Reshaping a nanobody against a bacterial HPt domain

The starting design is a 126-residue nanobody that lies across the helices of its target, a bacterial HPt domain-containing protein. All structures and binding effects here are predicted by computer, not measured in a laboratory.

Target: MTEAYRQELKSYLFSRFNLSDEQMNRMLPELLATLGRYMTNLEEKLKEGDLEQLGRAGHTMKGALLNLGLSQCAEIAYQIEIKGKSGAVDADFTGMVDSMRRLIDNYLE

Starting nanobody: QVQLVESGGGLVQAGGSLRLSCAVSGRTSSIYEVGWFRQAPGKEREFVAGIDWSSGKTYVADSAKGRFTISRDNAKNSVYLQMDSLKPEDTALYYCAALILIDDDGGGGLYLQWYWGQGTQVTVSS

Co-folded model of the target and the binder:
Amino acid sequence: MTEAYRQELKSYLFSRFNLSDEQMNRMLPELLATLGRYMTNLEEKLKEGDLEQLGRAGHTMKGALLNLGLSQCAEIAYQIEIKGKSGAVDADFTGMVDSMRRLIDNYLE
Amino acid sequence: QVQLVESGGGLVQAGGSLRLSCAVSGRTSSIYEVGWFRQAPGKEREFVAGIDWSSGKTYVADSAKGRFTISRDNAKNSVYLQMDSLKPEDTALYYCAALILIDDDGGGGLYLQWYWGQGTQVTVSS
């Protein structure tokens, strides 16, 4: 993760949650590890082909992304959520999940 | 829900000592950290010390290192801030706070929330 992406996350966490620099330095690896697990689960649900479960994974991902201030990524997760839960068989879920992975990888190490 | 009740504040001469207590109650299983913060008039609230709830590892801000010690009594579900070598600059309203971190995989995901005590005043006279 580049220093620019790290400072983006830290600025948001300070503004939203009033976390000190010391708290952010301790917590950020754990928060990002959790985000990574959610991303992997999203990819697993895509591979399994169960659209309702994919939509639920999108919901979980959206929650984490909003708490980290990653609004662009959260919009993709929201689309996965609503289209998965509605059974939209013609949606490009692979494209949406791949786009999410590319964006998230900027924050994961 | 988590509730925090501070006690032990007061007026003390410079160079003196105080021990702050924080009684923690409620749904404590999701607590990530309990810590002490302070706010002096006209200044932003600042972190003083914290204790990781699962490991017991402690953290102290640079301004308080060597003078303040945070500890926990698991039997009483209490957190203490021992403040030694107090200076007039330490005068502030001291808050106990709990940071909740929930990993709701399969549900709403990651969730962060602070719960705050009402604060206890510490005044250090020169």
């Amino acid at each position: 993760m580049t220093e620019a992406y790290r400072q983006e996350l830290k600025s948001y966490l300070f503004s939203r949650f009033n976390l000190s620099d010391e708290q952010m330095n301790r917590m950020l690896p754990e928060l990002l590890a959790t985000l990574g697990r959610y991303m992997t689960n999203l990819e697993e649900k895509l591979k399994e082909g169960d659209l309702e479960q994919l939509g639920r994974a999108g919901h979980t991902m959206k929650g984490a992304l909003l708490n980290l201030g990653l609004s662009q990524c959260a919009e993709i997760a929201y689309q996965i959520e609503i289209k998965g839960k509605s059974g939209a068989v013609d949606a490009d879920f692979t494209g949406m999940v791949d786009s999410m992975r590319r964006l998230i990888d900027n924050y994961l190490e | 829900q988590v509730q925090l009740v501070e006690s032990g504040g007061g007026l003390v001469q410079a160079g003196g000592s105080l021990r702050l207590s924080c009684a923690v109650s409620g749904r404590t299983s999701s607590i990530y950290e309990v810590g002490w913060f302070r706010q002096a008039p006209g200044k932003e609230r600042e972190f003083v010390a914290g204790i990781d709830w699962s490991s017991g590892k402690t953290y102290v801000a640079d301004s308080a290192k060597g003078r303040f010690t945070i500890s926990r009594d698991n039997a009483k579900n209490s957190v203490y801030l021992q403040m030694d070598s107090l200076k007039p600059e330490d005068t502030a309203l001291y808050y106990c706070a709990a940071l909740i971190l929930i990993d709701d995989d399969g549900g709403g995901g990651l969730y962060l929330q602070w719960y705050w005590g009402q604060g206890t005043q510490v005044t250090v006279s020169s």

Residues are numbered sequentially along each chain, not by an antibody scheme. The nanobody's long CDR3 loop makes most of the contacts. Its Leu99, Leu101, Leu110, Leu112 and Trp114 cover a greasy stretch that includes the target's Phe17, Met27 and Leu31, while its Asp103 pairs with the target's Arg37. CDR1 and CDR2 sit around the target's Gln23 and Arg26.

Each mutant carries one or more swaps in the nanobody and is compared with the baseline, the best design up to that point.

What does E33G do? In CDR1, Glu33 hydrogen-bonds to the target's Gln23 and forms a salt bridge with its Arg26.

Result: Predicted binding is about the same, and the baseline stays. Glycine makes no steady contact, but the nanobody's Asp52 takes over the bridge to Arg26, which may offset the loss.

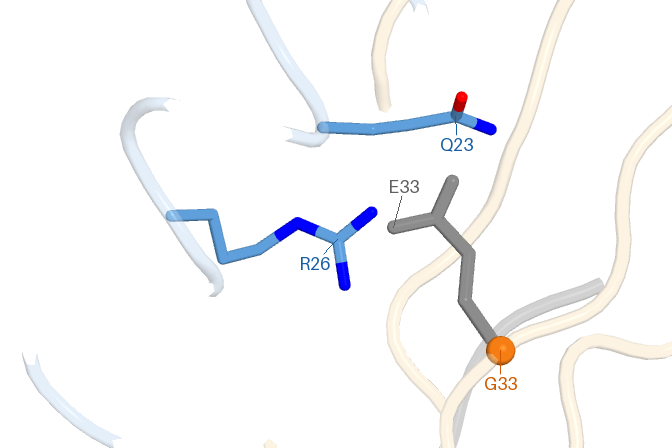
E33G beside the target's Gln23 and Arg26, with the old side chain gray, the new one orange and target residues blue. In every panel, a dashed line is a polar contact in that particular model; the text counts only contacts that most of the models share.

How does Y111D fare? Tyr111, in CDR3, only grazes the target's Asn67.

Result: This mutant is a far poorer predicted binder. Aspartate also just grazes Asn67, and the framework's Phe47 leaves the target's Ser20. These small changes hardly explain the drop, though a charge without a partner may be costly here.

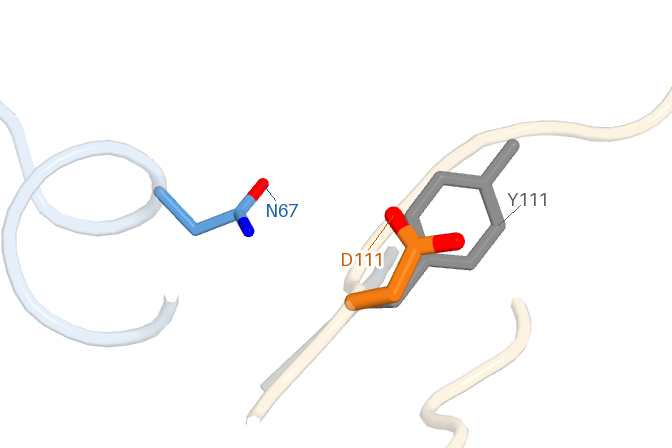
Y111D beside the target's Asn67.

What about Y32K, D103F and G109L together? Tyr32 in CDR1 rests on the target's Met27 and hydrogen-bonds to its Glu30. In CDR3, Asp103 engages the target's Arg37 and Tyr38, and Gly109 brushes its Tyr38 and Thr60.

Result: The mutant comes out far behind in the prediction, and its placement on the target is uncertain. Losing a salt bridge or crowding the loop could be responsible, but no swap can be singled out.

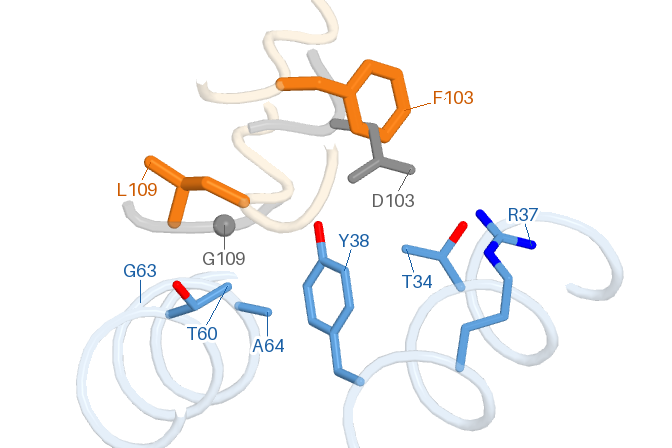
G109L and D103F near the target's Arg37, Tyr38 and Thr60.

What happens with E33T and Y59Q? Glu33 engages the target's Gln23 and Arg26, and Tyr59 in CDR2 lies against that same arginine.

Result: Predicted binding is stronger, and both swaps enter the baseline. Thr33 keeps the hydrogen bond to Gln23, while Gln59 only skims the target around Asn18 and Ser20. The nanobody's Tyr32 backbone and Asp52 now meet Gln23 too, although its Phe47 and Leu99 lose some packing. The smaller side chains may let this region resettle, but their separate contributions are unknown.

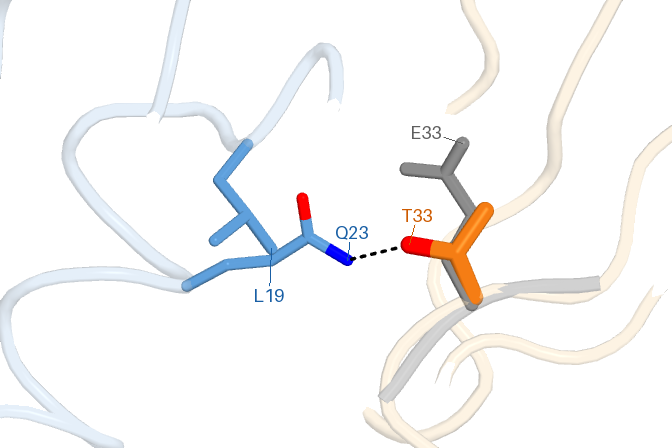
E33T near the target's Leu19 and Gln23, with the old binder laid onto the new pose.

What is the effect of L110Y? Leu110, in CDR3, nestles against the target's Leu31, Thr34 and Tyr38, and its backbone hydrogen-bonds to the target's Tyr38 and Asn67.

Result: Predicted binding is much weaker, and no reliable pose emerges. Tyrosine's rigid ring and polar tip probably fit badly in this hydrophobic hollow.

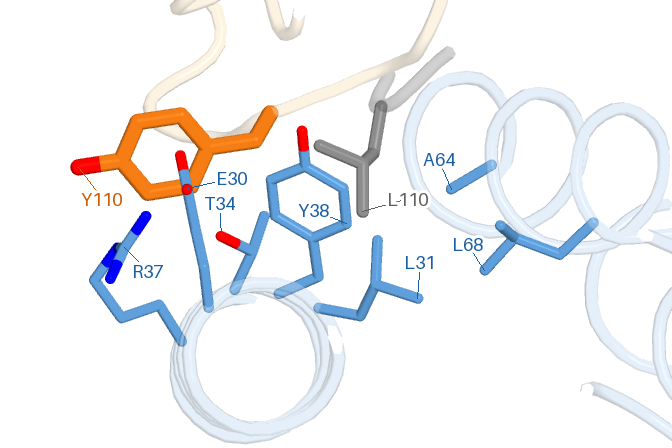
L110Y among the target's Leu31, Thr34 and Tyr38, with the mutant laid onto the earlier design's pose.

How do Y32L and G107N perform as a pair? Tyr32 contacts the target's Gln23, Met27 and Glu30. The backbone of Gly107, in CDR3, hydrogen-bonds to the target's Thr60.

Result: The pair comes out behind in the prediction. Leu32 retains the Gln23 and Met27 contacts but has no hydroxyl for Glu30, and Asn107 loses the bond to Thr60. Either loss could matter.

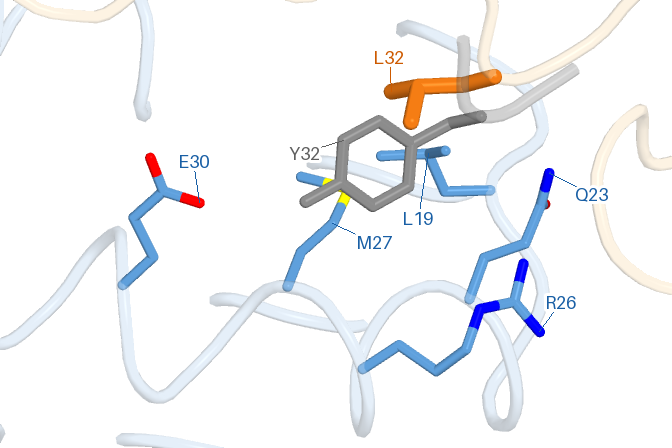
Y32L near the target's Gln23, Met27 and Glu30.

What does L112Y change? Leu112, in CDR3, sits against the target's Phe17 and Met27.

Result: This is a poorer predicted binder. Tyr112 keeps both contacts and reaches the target's Leu31, but the nanobody's Leu110 loses its own hold on that residue. The ring may simply displace a useful neighbor.

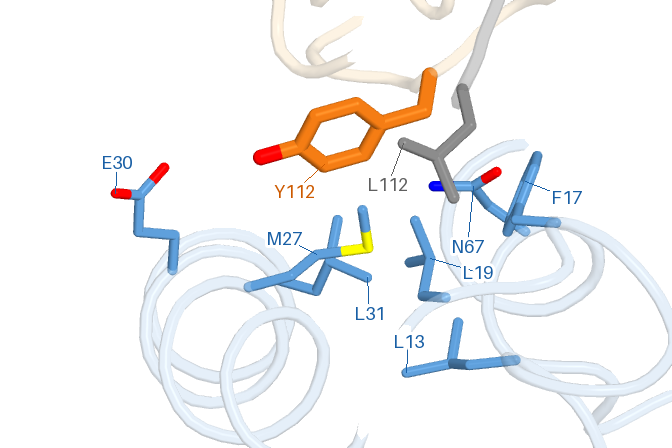
L112Y among the target's Phe17, Met27 and Leu31.

What follows from S54D with L110M? Ser54, in CDR2, is at the fringe of the target's Arg26, while Leu110 lies against its Leu31, Thr34 and Tyr38.

Result: The prediction puts this mutant far behind. Asp54 leans on Arg26 without forming a salt bridge, and of leucine's packing partners Met110 retains only Thr34. Poorer filling of the hollow is a plausible cause, though neither swap is tested alone.

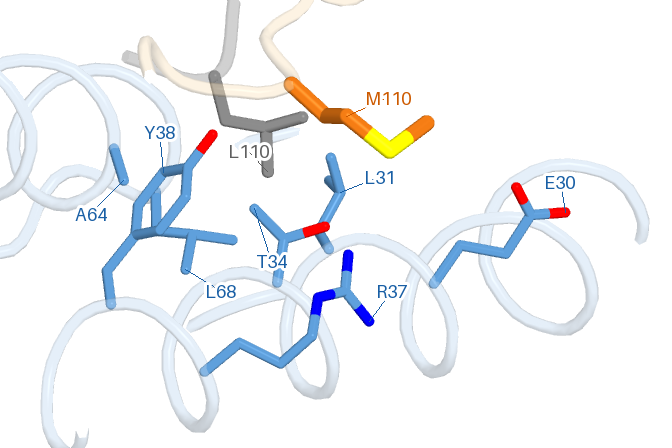
L110M among the target's Leu31, Thr34 and Tyr38.

And S54K? The serine it replaces makes only glancing contact with the target's Arg26.

Result: Predicted binding is weaker. Lysine gains no real contact and brings a positive charge near the arginine, so repulsion may be the reason.

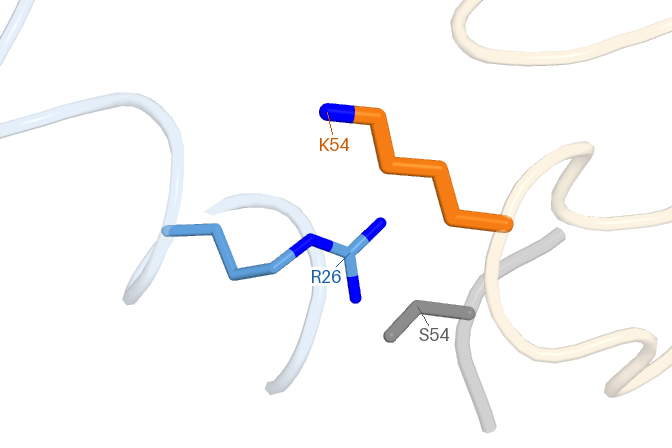
S54K beside the target's Arg26.

What comes of G107A? Gly107 meets the target's Thr60 through a backbone hydrogen bond.

Result: The mutant is a poorer predicted binder. The backbone bond shifts to the target's His59. Glycine allows backbone shapes that other residues resist, so even a methyl group may disturb this stretch of loop.

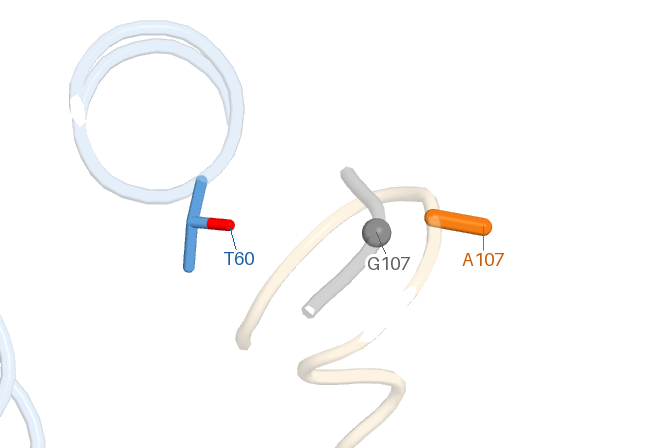
G107A beside the target's Thr60.

How does Y111N fare? In the current baseline, Tyr111 rests against the target's Asn67.

Result: It comes out ahead in the prediction and becomes the baseline. Asn111 hydrogen-bonds to Asn67, and the neighboring Leu110 gains packing against the target's Ala64 and Leu68. A neutral amide can both donate and accept hydrogen bonds, which may be why it suits this spot when the similarly sized, charged aspartate does not.

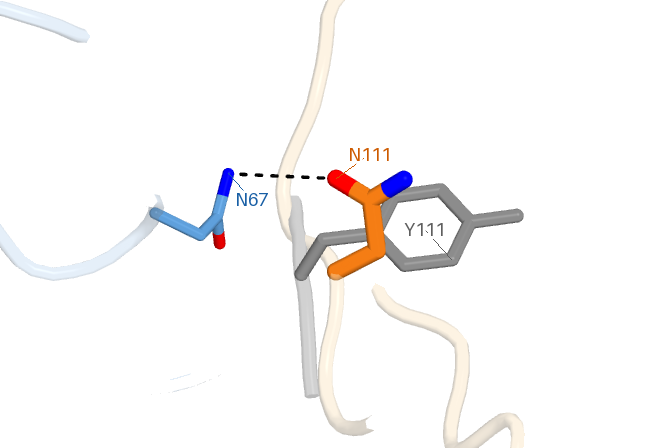
Y111N beside the target's Asn67.

What do L101Y and G107L do together? Leu101, in CDR3, lies on the target's Glu30 and Leu31, and Gly107 bonds to its Thr60.

Result: Together they make a poorer predicted binder. Tyr101 stays on Leu31 and hydrogen-bonds to the target's Thr34, but Leu107 has no steady contact. The nanobody's Leu110 also leaves the target's Ala64 and Leu68. Losing the glycine may again unsettle the loop, so the tyrosine's own effect is unclear.

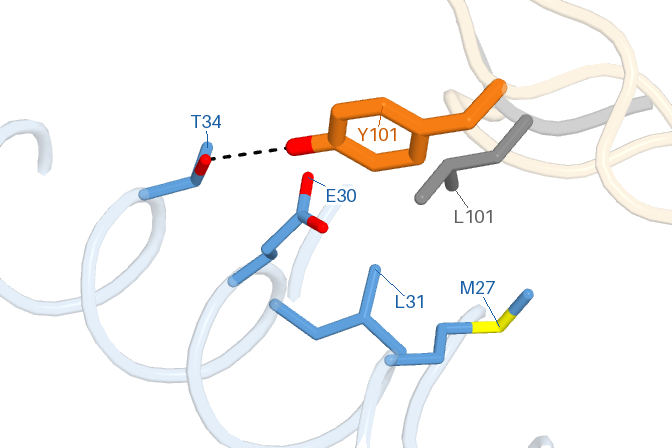
L101Y near the target's Glu30, Leu31 and Thr34.

What if T33E and Q59Y restore two starting residues, alongside N111L? Thr33 hydrogen-bonds to the target's Gln23, Gln59 skims its Asn18, and Asn111 hydrogen-bonds to its Asn67.

Result: Predicted binding is far weaker. Glu33 and Tyr59 both return to the target's Arg26, but Leu111 cannot make the side-chain bond to Asn67. The mutant undoes both earlier gains, which probably accounts for the drop, although the shares cannot be separated.

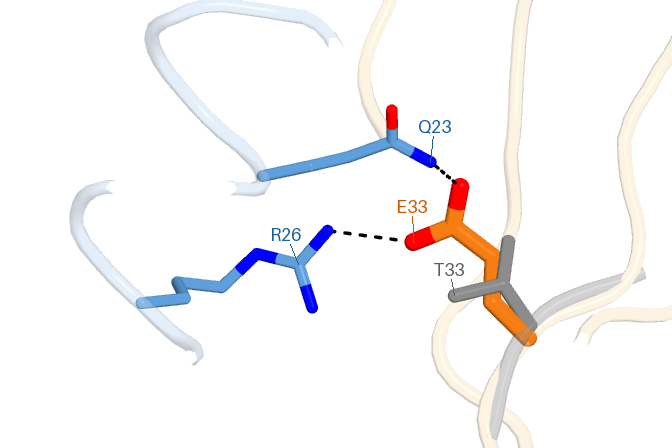
T33E beside the target's Gln23 and Arg26, with the old binder laid onto the new pose.

How about Y32H, S54V and Q113S? Tyr32 touches the target's Gln23 and Met27. Ser54 only brushes the target's Arg26, and Gln113, in CDR3, its Phe17.

Result: This is a better predicted binder, and all three swaps join the baseline. His32 keeps the backbone bond to Gln23 and the packing on Met27, Val54 settles against Arg26, and Ser113 stays peripheral. The nanobody's Leu110 also packs against the target's Tyr38 again. Valine may suit the arginine's nonpolar stem, but the gain belongs to the trio.

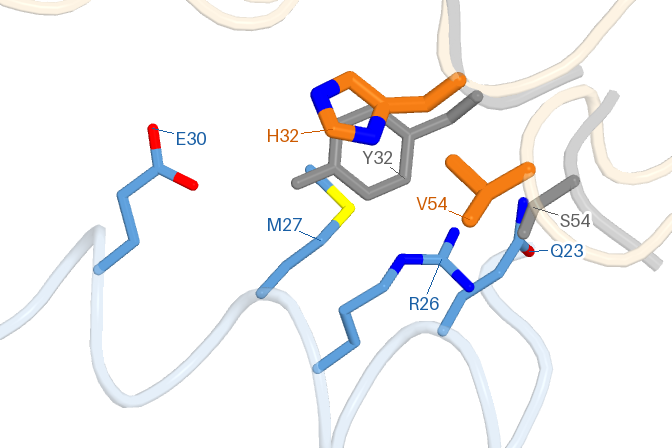
Y32H and S54V near the target's Gln23, Arg26 and Met27.

What does L112I do? Leu112 lies against the target's Phe17 and Met27, with a backbone hydrogen bond to its Asn67.

Result: The mutant falls behind in the prediction. Ile112 trades Met27 for the target's Leu31, and the nanobody's Leu110 slips off the target's Tyr38. As with tyrosine, a different shape here seems to disturb the packing nearby.

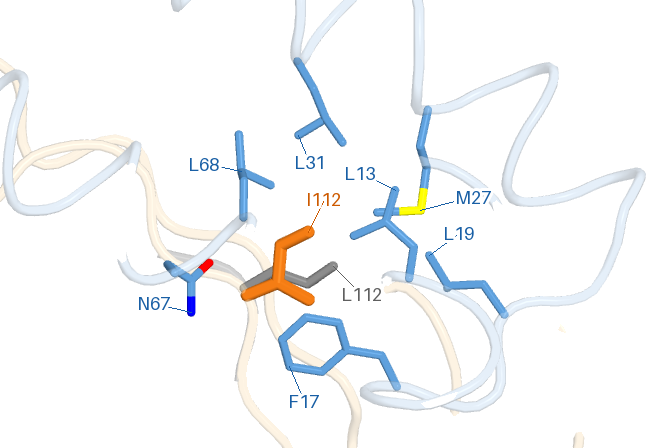
L112I among the target's Phe17, Met27 and Leu31.

What happens when CDR2 takes D52Q, S55H and Q59T? Asp52 forms a salt bridge with the target's Arg26 and touches its Gln23, though it lies near the like-charged Glu22. Ser55 grazes the target's Glu22, and Gln59 its Asn18 and Ser20.

Result: The mutant is a much poorer predicted binder, with no dependable pose. Removing the salt bridge is a reasonable suspect, but the other swaps may contribute.

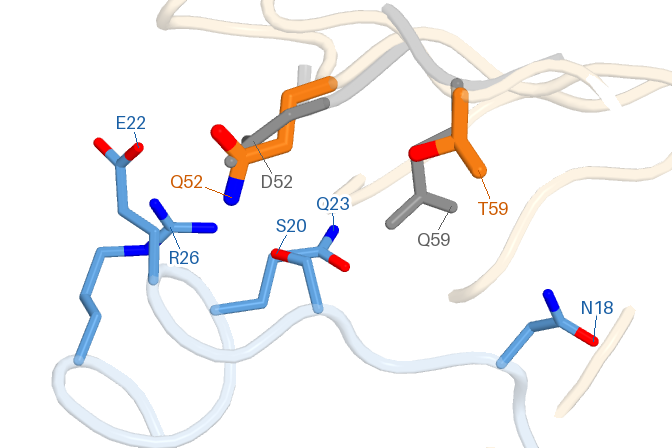
D52Q and Q59T near the target's Asn18, Glu22 and Arg26, with the mutant laid onto the earlier design's pose.

What is the effect of G108S? Gly108, in CDR3, lightly touches the target's His59, Thr60, Gly63 and Ala64.

Result: Predicted binding is essentially unchanged, and the swap is not kept. Serine makes the same light contacts, while the nanobody's Leu110 loses its packing on the target's Tyr38. There appears to be room for a small side chain, but little to gain.

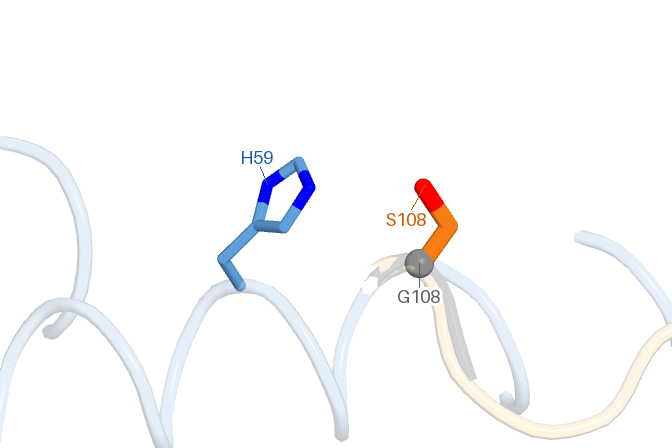
G108S beside the target's His59.

How do G108Q and L110Y fare together? Gly108 skims the target around His59 and Ala64, while Leu110 packs against its Leu31, Thr34, Tyr38 and Leu68.

Result: Predicted binding is much weaker. Gln108 only grazes His59, Tyr110 loses Leu68, and the salt bridge between the nanobody's Asp103 and the target's Arg37 disappears. This fits the earlier trouble with tyrosine at 110, though glutamine may add to it.

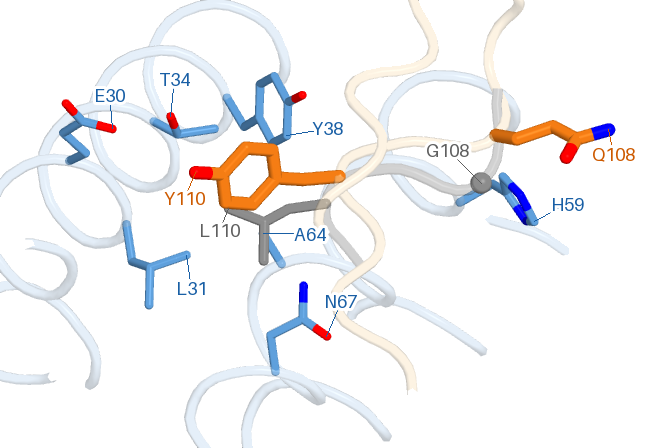
L110Y and G108Q near the target's Leu31, Tyr38 and His59.

The best design overall carries Y32H, E33T, S54V, Y59Q, Y111N and Q113S. It is a far better predicted binder than the start, and its interface is modelled with confidence.

Final nanobody: QVQLVESGGGLVQAGGSLRLSCAVSGRTSSIHTVGWFRQAPGKEREFVAGIDWVSGKTQVADSAKGRFTISRDNAKNSVYLQMDSLKPEDTALYYCAALILIDDDGGGGLNLSWYWGQGTQVTVSS

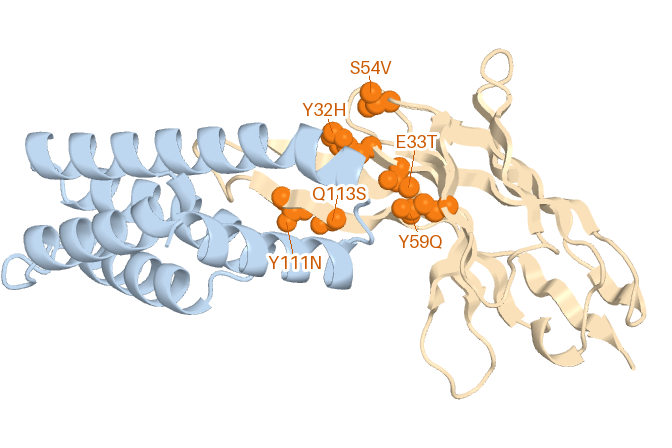
The whole final complex, with the target pale blue, the nanobody pale orange and side chains that differ from the start as orange spheres.

So what does this target want from a binder? The predictions favor a hydrophobic CDR3 core, with leucine at 110 against the target's Leu31, Thr34, Tyr38 and Leu68, and leucine at 112 against its Phe17 and Met27. The nanobody's Leu99, Leu101 and Trp114 complete that surface. They also favor glycine at 107, bonding to the target's Thr60, and a neutral amide at 111 facing its Asn67.

Around this core, the best model pairs the nanobody's Asp103, Asp52 and Lys57 with the target's Arg37, Arg26 and Glu22 respectively, though none of these is tested by a lone swap. Near the target's Gln23 and Arg26, the predictions favor the nanobody's His32, Thr33, Val54 and Gln59, each supported only as part of a combination.

The predictions argue against tyrosine at 110, tyrosine or isoleucine at 112, a side chain at 107, aspartate at 111 and lysine at 54. In these models, a new contact is of little use when it costs a neighbor its fit.